# Side-chain requirements of a minibinder against an IclR-type helix-turn-helix protein

The site considered here posed a problem of mixed chemistry. Its largely helical surface placed leucine, proline and aromatic rings among histidines and charged side chains, so a binder had to cover nonpolar surface while accommodating the polar groups beside it. The target was an HTH iclR-type domain-containing protein from an unclassified Curtobacterium, and the binder was a helical miniprotein of 66 residues.

Target sequence: MRISDDPPHSPTTAPEQGASAAPQTGTVQTVEKTLTILEVVADRGGATAKEVAEATGYPLPTAYRLLHALVHADYLVHHRDQKRFELGHKLRSLGALAAP

Starting binder sequence: PSAYERFAGRGPAEAEENERLLEELFDSGPSPGAFQSIFRELERVESSSSGEANVAKTRRAIRAAQ

Predicted starting complex, target first:
């Protein structure tokens, strides 16, 4: 008789967060905020972090954190002298790949 | 008050100093992991702090990242 006695470590705490607006899905909320920020920058042809925070209602450190992730991934570029973020080259490349 | 005002503070001087410090962190270029950790911590304390307290915390975060 070979019965694995490896108990399930995973708890049954998979709350049905999709139905209850549960904030423990912060990773999904972070993605949504990041995309919103990207669209704000795109719609304005560039924006400062202050302008992003004002347009989105997100806290200023949140705006900086997500803008930094976008710059690090090359979706945005940061112009230090102007404190502005603008669309980066990666978006042009991705757009070309999405075209038929 | 806007989310910007909640972190940056109620007076123009506090807001300007907080913006300057956050730009300094951004420009100083800590490693991507360090940057994310610093700003995530600043996010966690934003709603319970004054702009002056946020300036002090931002300065500590800059020093810790160096």
């Amino acid at each position: 008789m070979r019965i694995s006695d490896d108990p399930p470590h995973s708890p049954t705490t998979a709350p049905e967060q999709g139905a209850s607006a549960a904030p423990q899905t912060g990773t999904v909320q972070t993605v949504e905020k990041t995309l919103t920020i990207l669209e704000v920058v795109a719609d304005r042809g560039g924006a400062t972090a202050k302008e992003v925070a004002e347009a989105t209602g997100y806290p200023l450190p949140t705006a900086y954190r997500l803008l930094h992730a976008l710059v690090h991934a090359d979706y945005l570029v940061h112009h230090r002298d102007q404190k502005r973020f603008e669309l980066g080259h990666k978006l042009r490349s991705l757009g070309a790949l999405a075209a038929p | 008050p806007s989310a910007y005002e909640r972190f940056a503070g109620r007076g123009p001087a506090e807001a300007e100093e907080n913006e300057r410090l956050l730009e300094e962190l951004f420009d100083s270029g800590p490693s991507p992991g360090a940057f994310q950790s610093i700003f995530r911590e600043l996010e966690r304390v934003e709603s319970s702090s004054s702009g002056e307290a946020n300036v002090a915390k931002t300065r500590r975060a800059i020093r810790a990242a160096q």

All structures and binding changes described here were computational predictions, not experimental observations. Each mutant was compared with the reference, meaning the best design up to that point. Mutated residues always belong to the binder.

## Acidic contacts and the margins of the site

Glu23 to Leu together with Asp27 to Leu reduced predicted binding. In the reference, both residues faced the target from helix 2. Glu23 hydrogen-bonded to target Tyr64 and lay against target Lys83, while Asp27 formed a salt bridge with target Arg80. Leucine can supply neither polar interaction, and the mutant could not be placed reliably on the target. Removing acids beside a basic patch was a plausible cause, although this mutant did not separate the two mutations.

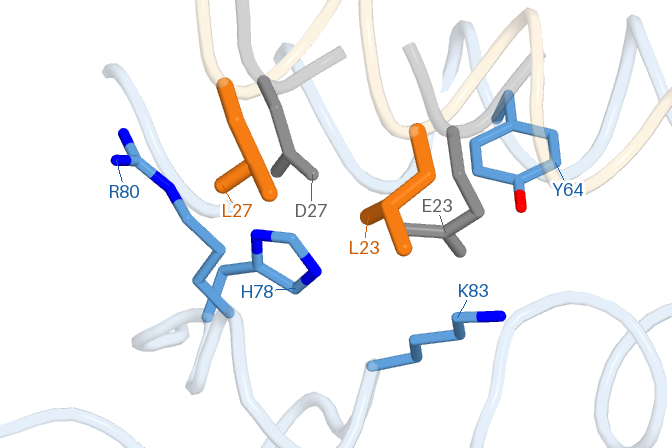
Glu23 to Leu and Asp27 to Leu, overlaid on the reference pose, with old side chains in gray, new ones in orange and target Tyr64, His78, Arg80 and Lys83 in blue. Dashes in these pictures mark polar contacts in a single prediction; only those that persist from model to model count as bonds in the text.

Arg10 to Lys ranked lower than the reference. This loop arginine had no persistent contact with the target, and lysine preserved its charge, yet the mutant's binding mode was uncertain. The contacts did not explain the result.

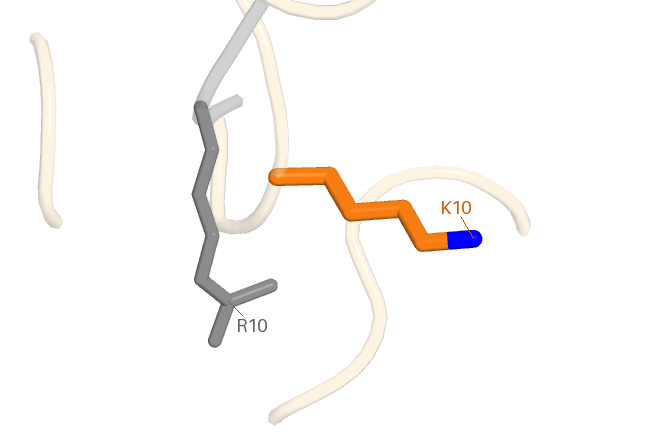
Arg10 to Lys, with no target residue near enough to be drawn.

Glu43 to Tyr was predicted to weaken binding. From helix 3, the glutamate had rested against target Pro61 and Thr62, hydrogen-bonded to Thr62 and formed a salt bridge with target Arg65. No dependable complex emerged with tyrosine. A bulky neutral ring was probably a poor substitute for a carboxylate that could engage both a hydroxyl and a positive charge.

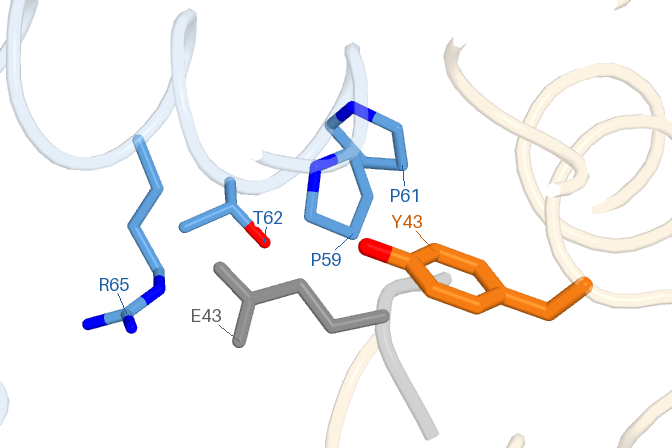
Glu43 to Tyr, overlaid on the reference pose, with target Pro59, Pro61, Thr62 and Arg65.

The mutant combining Ala3 to Phe with Phe35 to Tyr was expected to be a weaker binder. Ala3, in helix 1, had sat against target Gly57, Tyr58 and Pro59, and Phe35, in helix 3, against target His68. The mutant's placement was unresolved. Crowding at position 3 or an awkward hydroxyl at position 35 could have been responsible, and the starting design remained the reference.

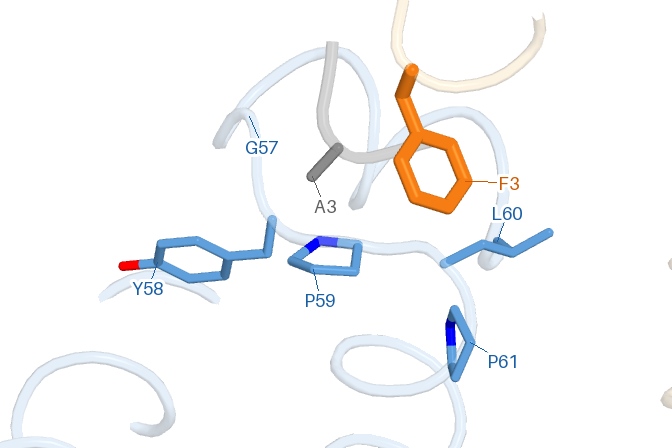
Ala3 to Phe beside target Gly57, Tyr58, Pro59, Leu60 and Pro61.

## Helix 3 along the target surface from Pro61 to His72

Glu46 to Tyr improved predicted binding. The glutamate, in helix 3, had touched target Pro59 without forming a salt bridge, whereas the tyrosine lay against target Pro61. Aromatic rings often associate favorably with proline rings, which may explain why tyrosine suited this position. The mutation was carried forward into the new reference.

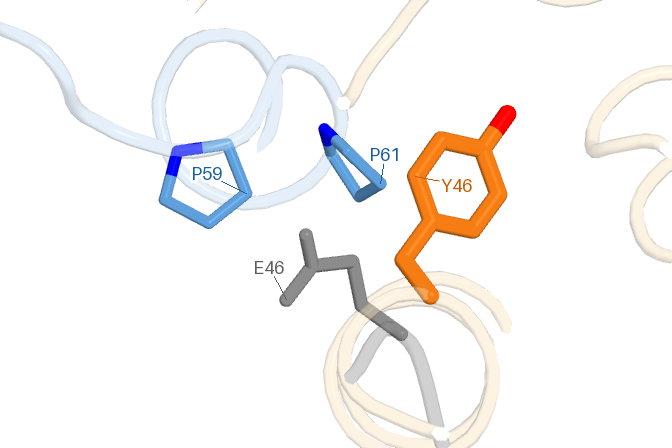
Glu46 to Tyr with target Pro59 and Pro61.

Leu42 to Trp ranked far lower. Leu42 sat one helical turn from binder Tyr46 and also contacted target Pro61. With tryptophan there, no bound arrangement was predicted with confidence, suggesting that the large indole did not fit the space occupied by leucine.

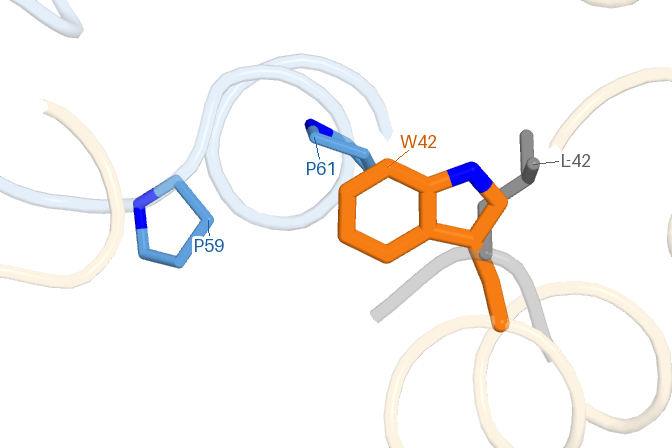
Leu42 to Trp with target Pro59 and Pro61.

With Pro32 to His and Phe39 to Met, the design was predicted to bind better. Pro32 had only grazed target His72, whereas His32 hydrogen-bonded to target His68 and lay against His68, Ala69 and His72. Met39 kept the target partners of the phenylalanine: Pro61, Tyr64 and Arg65. Elsewhere in helix 3, Phe35 gained contact with target Tyr64, and Gln36 recovered a hydrogen bond to the backbone of target Arg65 that had been present in the starting design.

Histidine offers more reach than proline and can form side-chain hydrogen bonds, while flexible methionine may have let the helix settle more closely. Neither mutation was tested alone, so the gain belonged to the pair. Both joined Tyr46 in the reference.

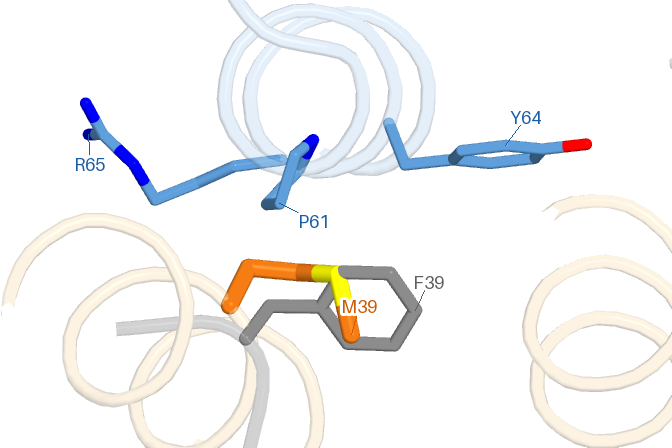
Phe39 to Met with target Pro61, Tyr64 and Arg65.

## The loop beyond helix 3

Gly51 to Phe greatly reduced predicted binding. Neither residue made lasting contact with the target from this loop position, so the interface offered no direct explanation. Glycine permits backbone angles that are unfavorable for other residues, and the loop may have needed that freedom.

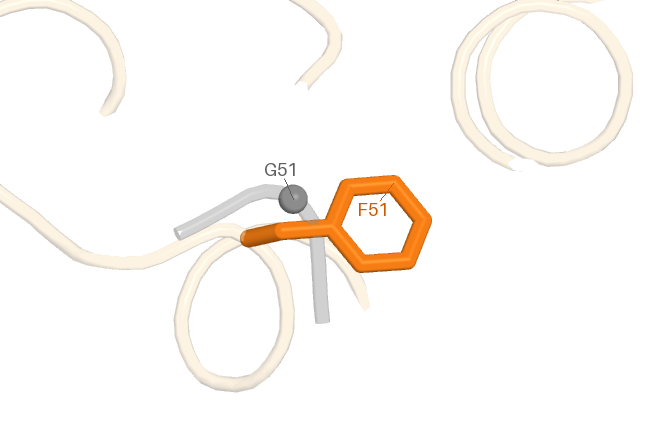
Gly51 to Phe, with no target residue within drawing distance.

Ser49 to Glu combined with Gly51 to Phe also ranked far below the reference. Both loop positions lacked steady contact with the target before and after mutation. Because Phe51 alone had produced a large loss, it could account for this result. Glu49 did not rescue it, and its own effect remained unknown.

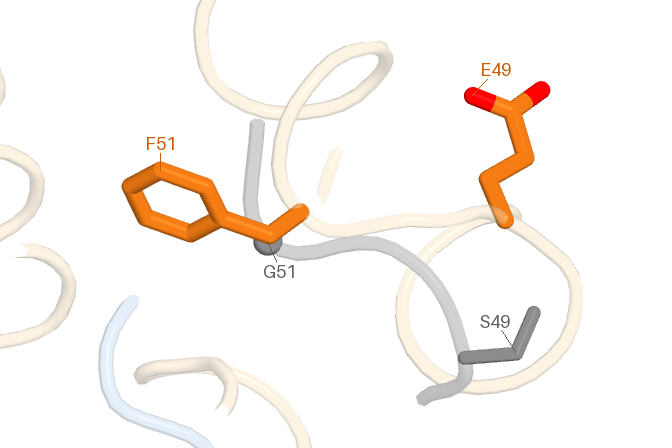
Ser49 to Glu and Gly51 to Phe, with the reference binder overlaid on the mutant pose and no target residue close enough to show.

## Nonpolar contacts around target Leu60, Pro61 and Tyr64

Leu42 to Val was predicted to bind worse. Valine still touched target Pro61, but it is shorter than leucine and, being branched at the beta carbon, less favorable in a helix. Taken with the tryptophan mutant, this suggested that position 42 was best served by a nonpolar side chain of intermediate size.

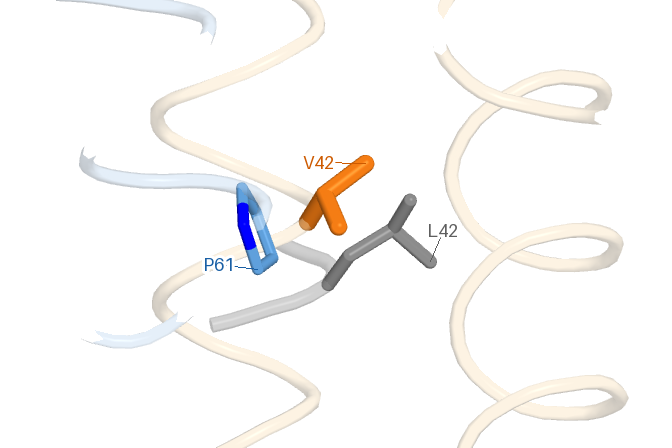
Leu42 to Val beside target Pro61.

Predicted binding was sharply reduced by Phe26 to Tyr together with Leu42 to Trp. Phe26 had reached from helix 2 into a patch formed by target Tyr64, His68, Val71, His78 and Phe85, while Leu42 had met target Pro61. The mutant had no well-defined position on the target. An added hydroxyl might be hard to accommodate in that patch, but Trp42 had been very damaging alone, so Tyr26 could not be judged separately.

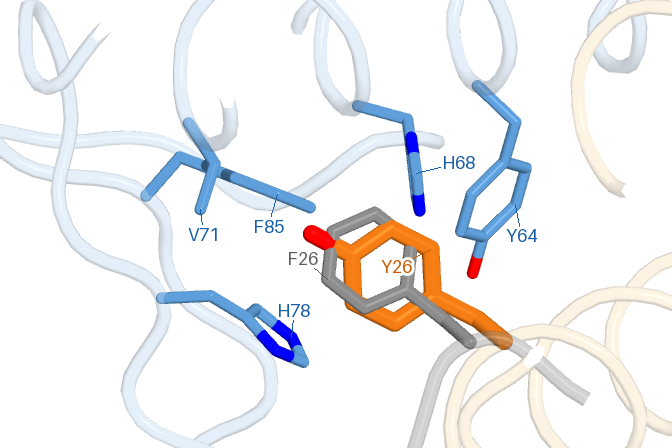
Phe26 to Tyr among target Tyr64, His68, Val71, His78 and Phe85.

Phe7 to Gln was expected to give a much weaker binder. In the reference, this helix 1 ring lay against target Leu60, and its replacement by a polar amide left the modelled complex uncertain. The loss may have reflected poorer coverage of Leu60, poorer packing within the binder, or both.

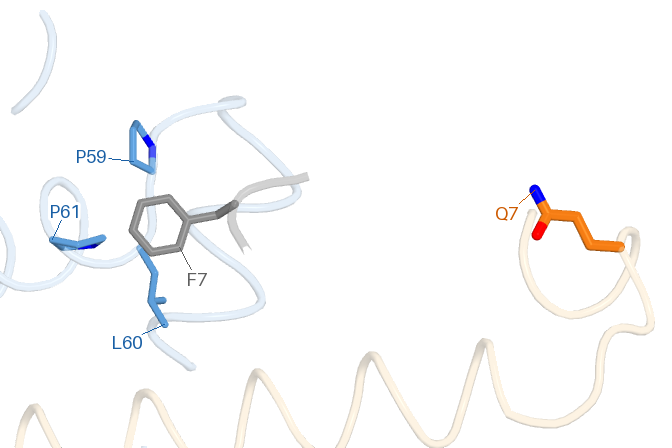
Phe7 to Gln, overlaid on the reference pose, with target Pro59, Leu60 and Pro61.

Ser2 to Asn with Leu22 to Ser was predicted to weaken binding greatly. Ser2, in the amino-terminal loop, had no regular target partner, whereas Leu22 in helix 2 contacted target Leu60 and Tyr64. The mutant yielded no reliable bound structure. Exchanging that leucine for a small polar residue seemed the likelier cause, although the mutations were not tested apart.

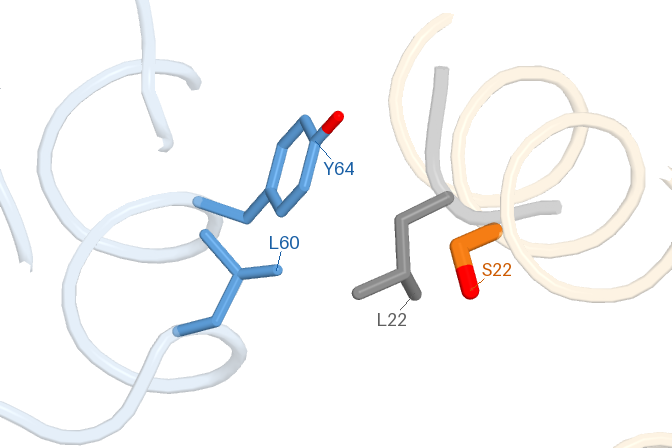
Leu22 to Ser with target Leu60 and Tyr64.

## Interface glutamates and the amino terminus

Glu23 to Ile left predicted binding essentially unchanged, and the mutation was not retained. In the reference, Glu23 hydrogen-bonded to target Tyr64 and His78 and lay against Tyr64 and Lys83. Isoleucine kept only the Lys83 contact. The hydrogen bonds therefore appeared to bring little net benefit, perhaps because they replaced similar bonds to water. This hinted that losing Asp27 had mattered in the earlier double leucine mutant, although both the substitution at position 23 and the reference differed.

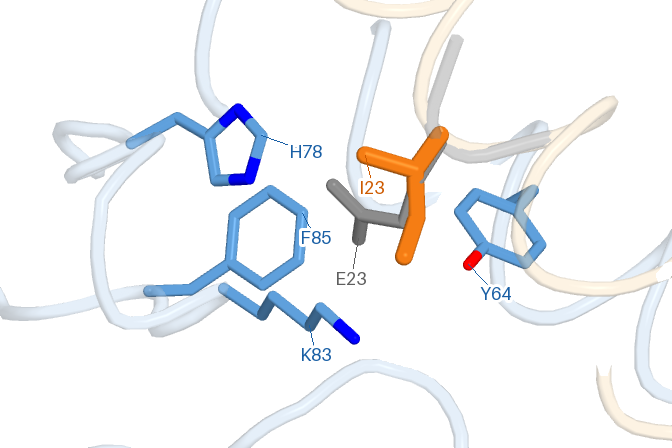
Glu23 to Ile with target Tyr64, His78, Lys83 and Phe85.

Glu43 to Phe ranked far lower. Phenylalanine could reproduce neither the glutamate's hydrogen bond to target Thr62 nor its salt bridge with target Arg65, and the mutant's orientation on the target was left in doubt. Both aromatic replacements at this position had thus lost ground, consistent with a preference for the carboxylate.

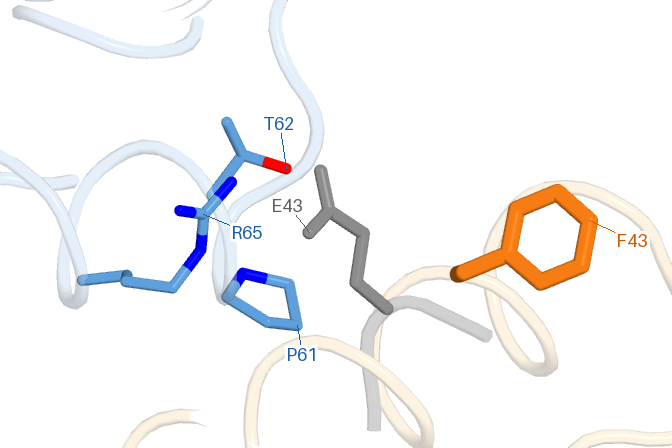
Glu43 to Phe, overlaid on the reference pose, with target Pro61, Thr62 and Arg65.

Pro1 to Gln was predicted to strengthen binding, and this mutant became the reference. Neither terminal residue held a steady contact with the target, although binder Glu19 in helix 2 newly met target Lys83. A small shift in how the binder sat was possible, but contacts at the mutated position did not explain the gain.

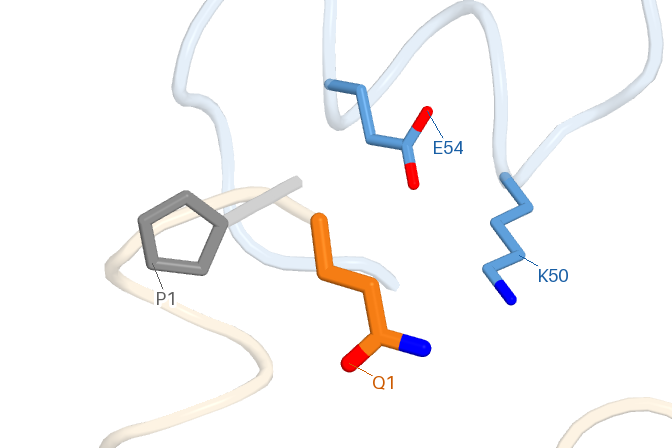
Pro1 to Gln, with the reference binder overlaid on the mutant pose and target Lys50 and Glu54 shown.

## The interface as a whole

The best design carried Pro1 to Gln, Pro32 to His, Phe39 to Met and Glu46 to Tyr. It ranked far higher than the starting design, and its interface was predicted with confidence.

Final binder sequence: QSAYERFAGRGPAEAEENERLLEELFDSGPSHGAFQSIMRELERVYSSSSGEANVAKTRRAIRAAQ

Helices 2 and 3 supplied most of the interface. Binder Glu19 formed a salt bridge with target Lys83, while Asp27 still touched target Arg80 but no longer formed its original salt bridge. Near the amino terminus, the initial contacts of Ala3, Tyr4 and Phe7 were absent. Instead, Ser2 met target Glu54, and Glu5 formed a salt bridge with target Lys50.

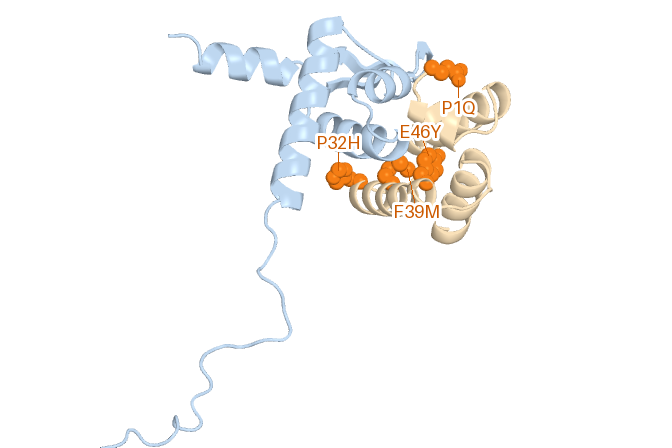
The final complex, with the target in pale blue, the binder in pale orange and side chains that differ from the starting design as orange spheres.

Overall, the predictions favored nonpolar coverage of target Leu60, Pro61 and Tyr64, provided by binder Leu22, Phe35, Met39, Leu42 and Tyr46. Phe26 occupied the neighboring ring-rich patch, although its contribution was never isolated. Around this core they favored specific polar partners, notably an acid at position 43 for target Thr62 and Arg65, and His32, introduced together with Met39, for target His68. Position 23 accepted either glutamate or isoleucine, and glutamine was preferred to proline at position 1.

The predictions disfavored aromatic residues at position 43, tryptophan or valine at position 42, and leucines replacing both acids at positions 23 and 27. They also argued against glutamine at position 7 and, less certainly, serine at position 22. Loop residues Arg10 and Gly51 were better kept than replaced as tried here, even though neither made steady contact with the target.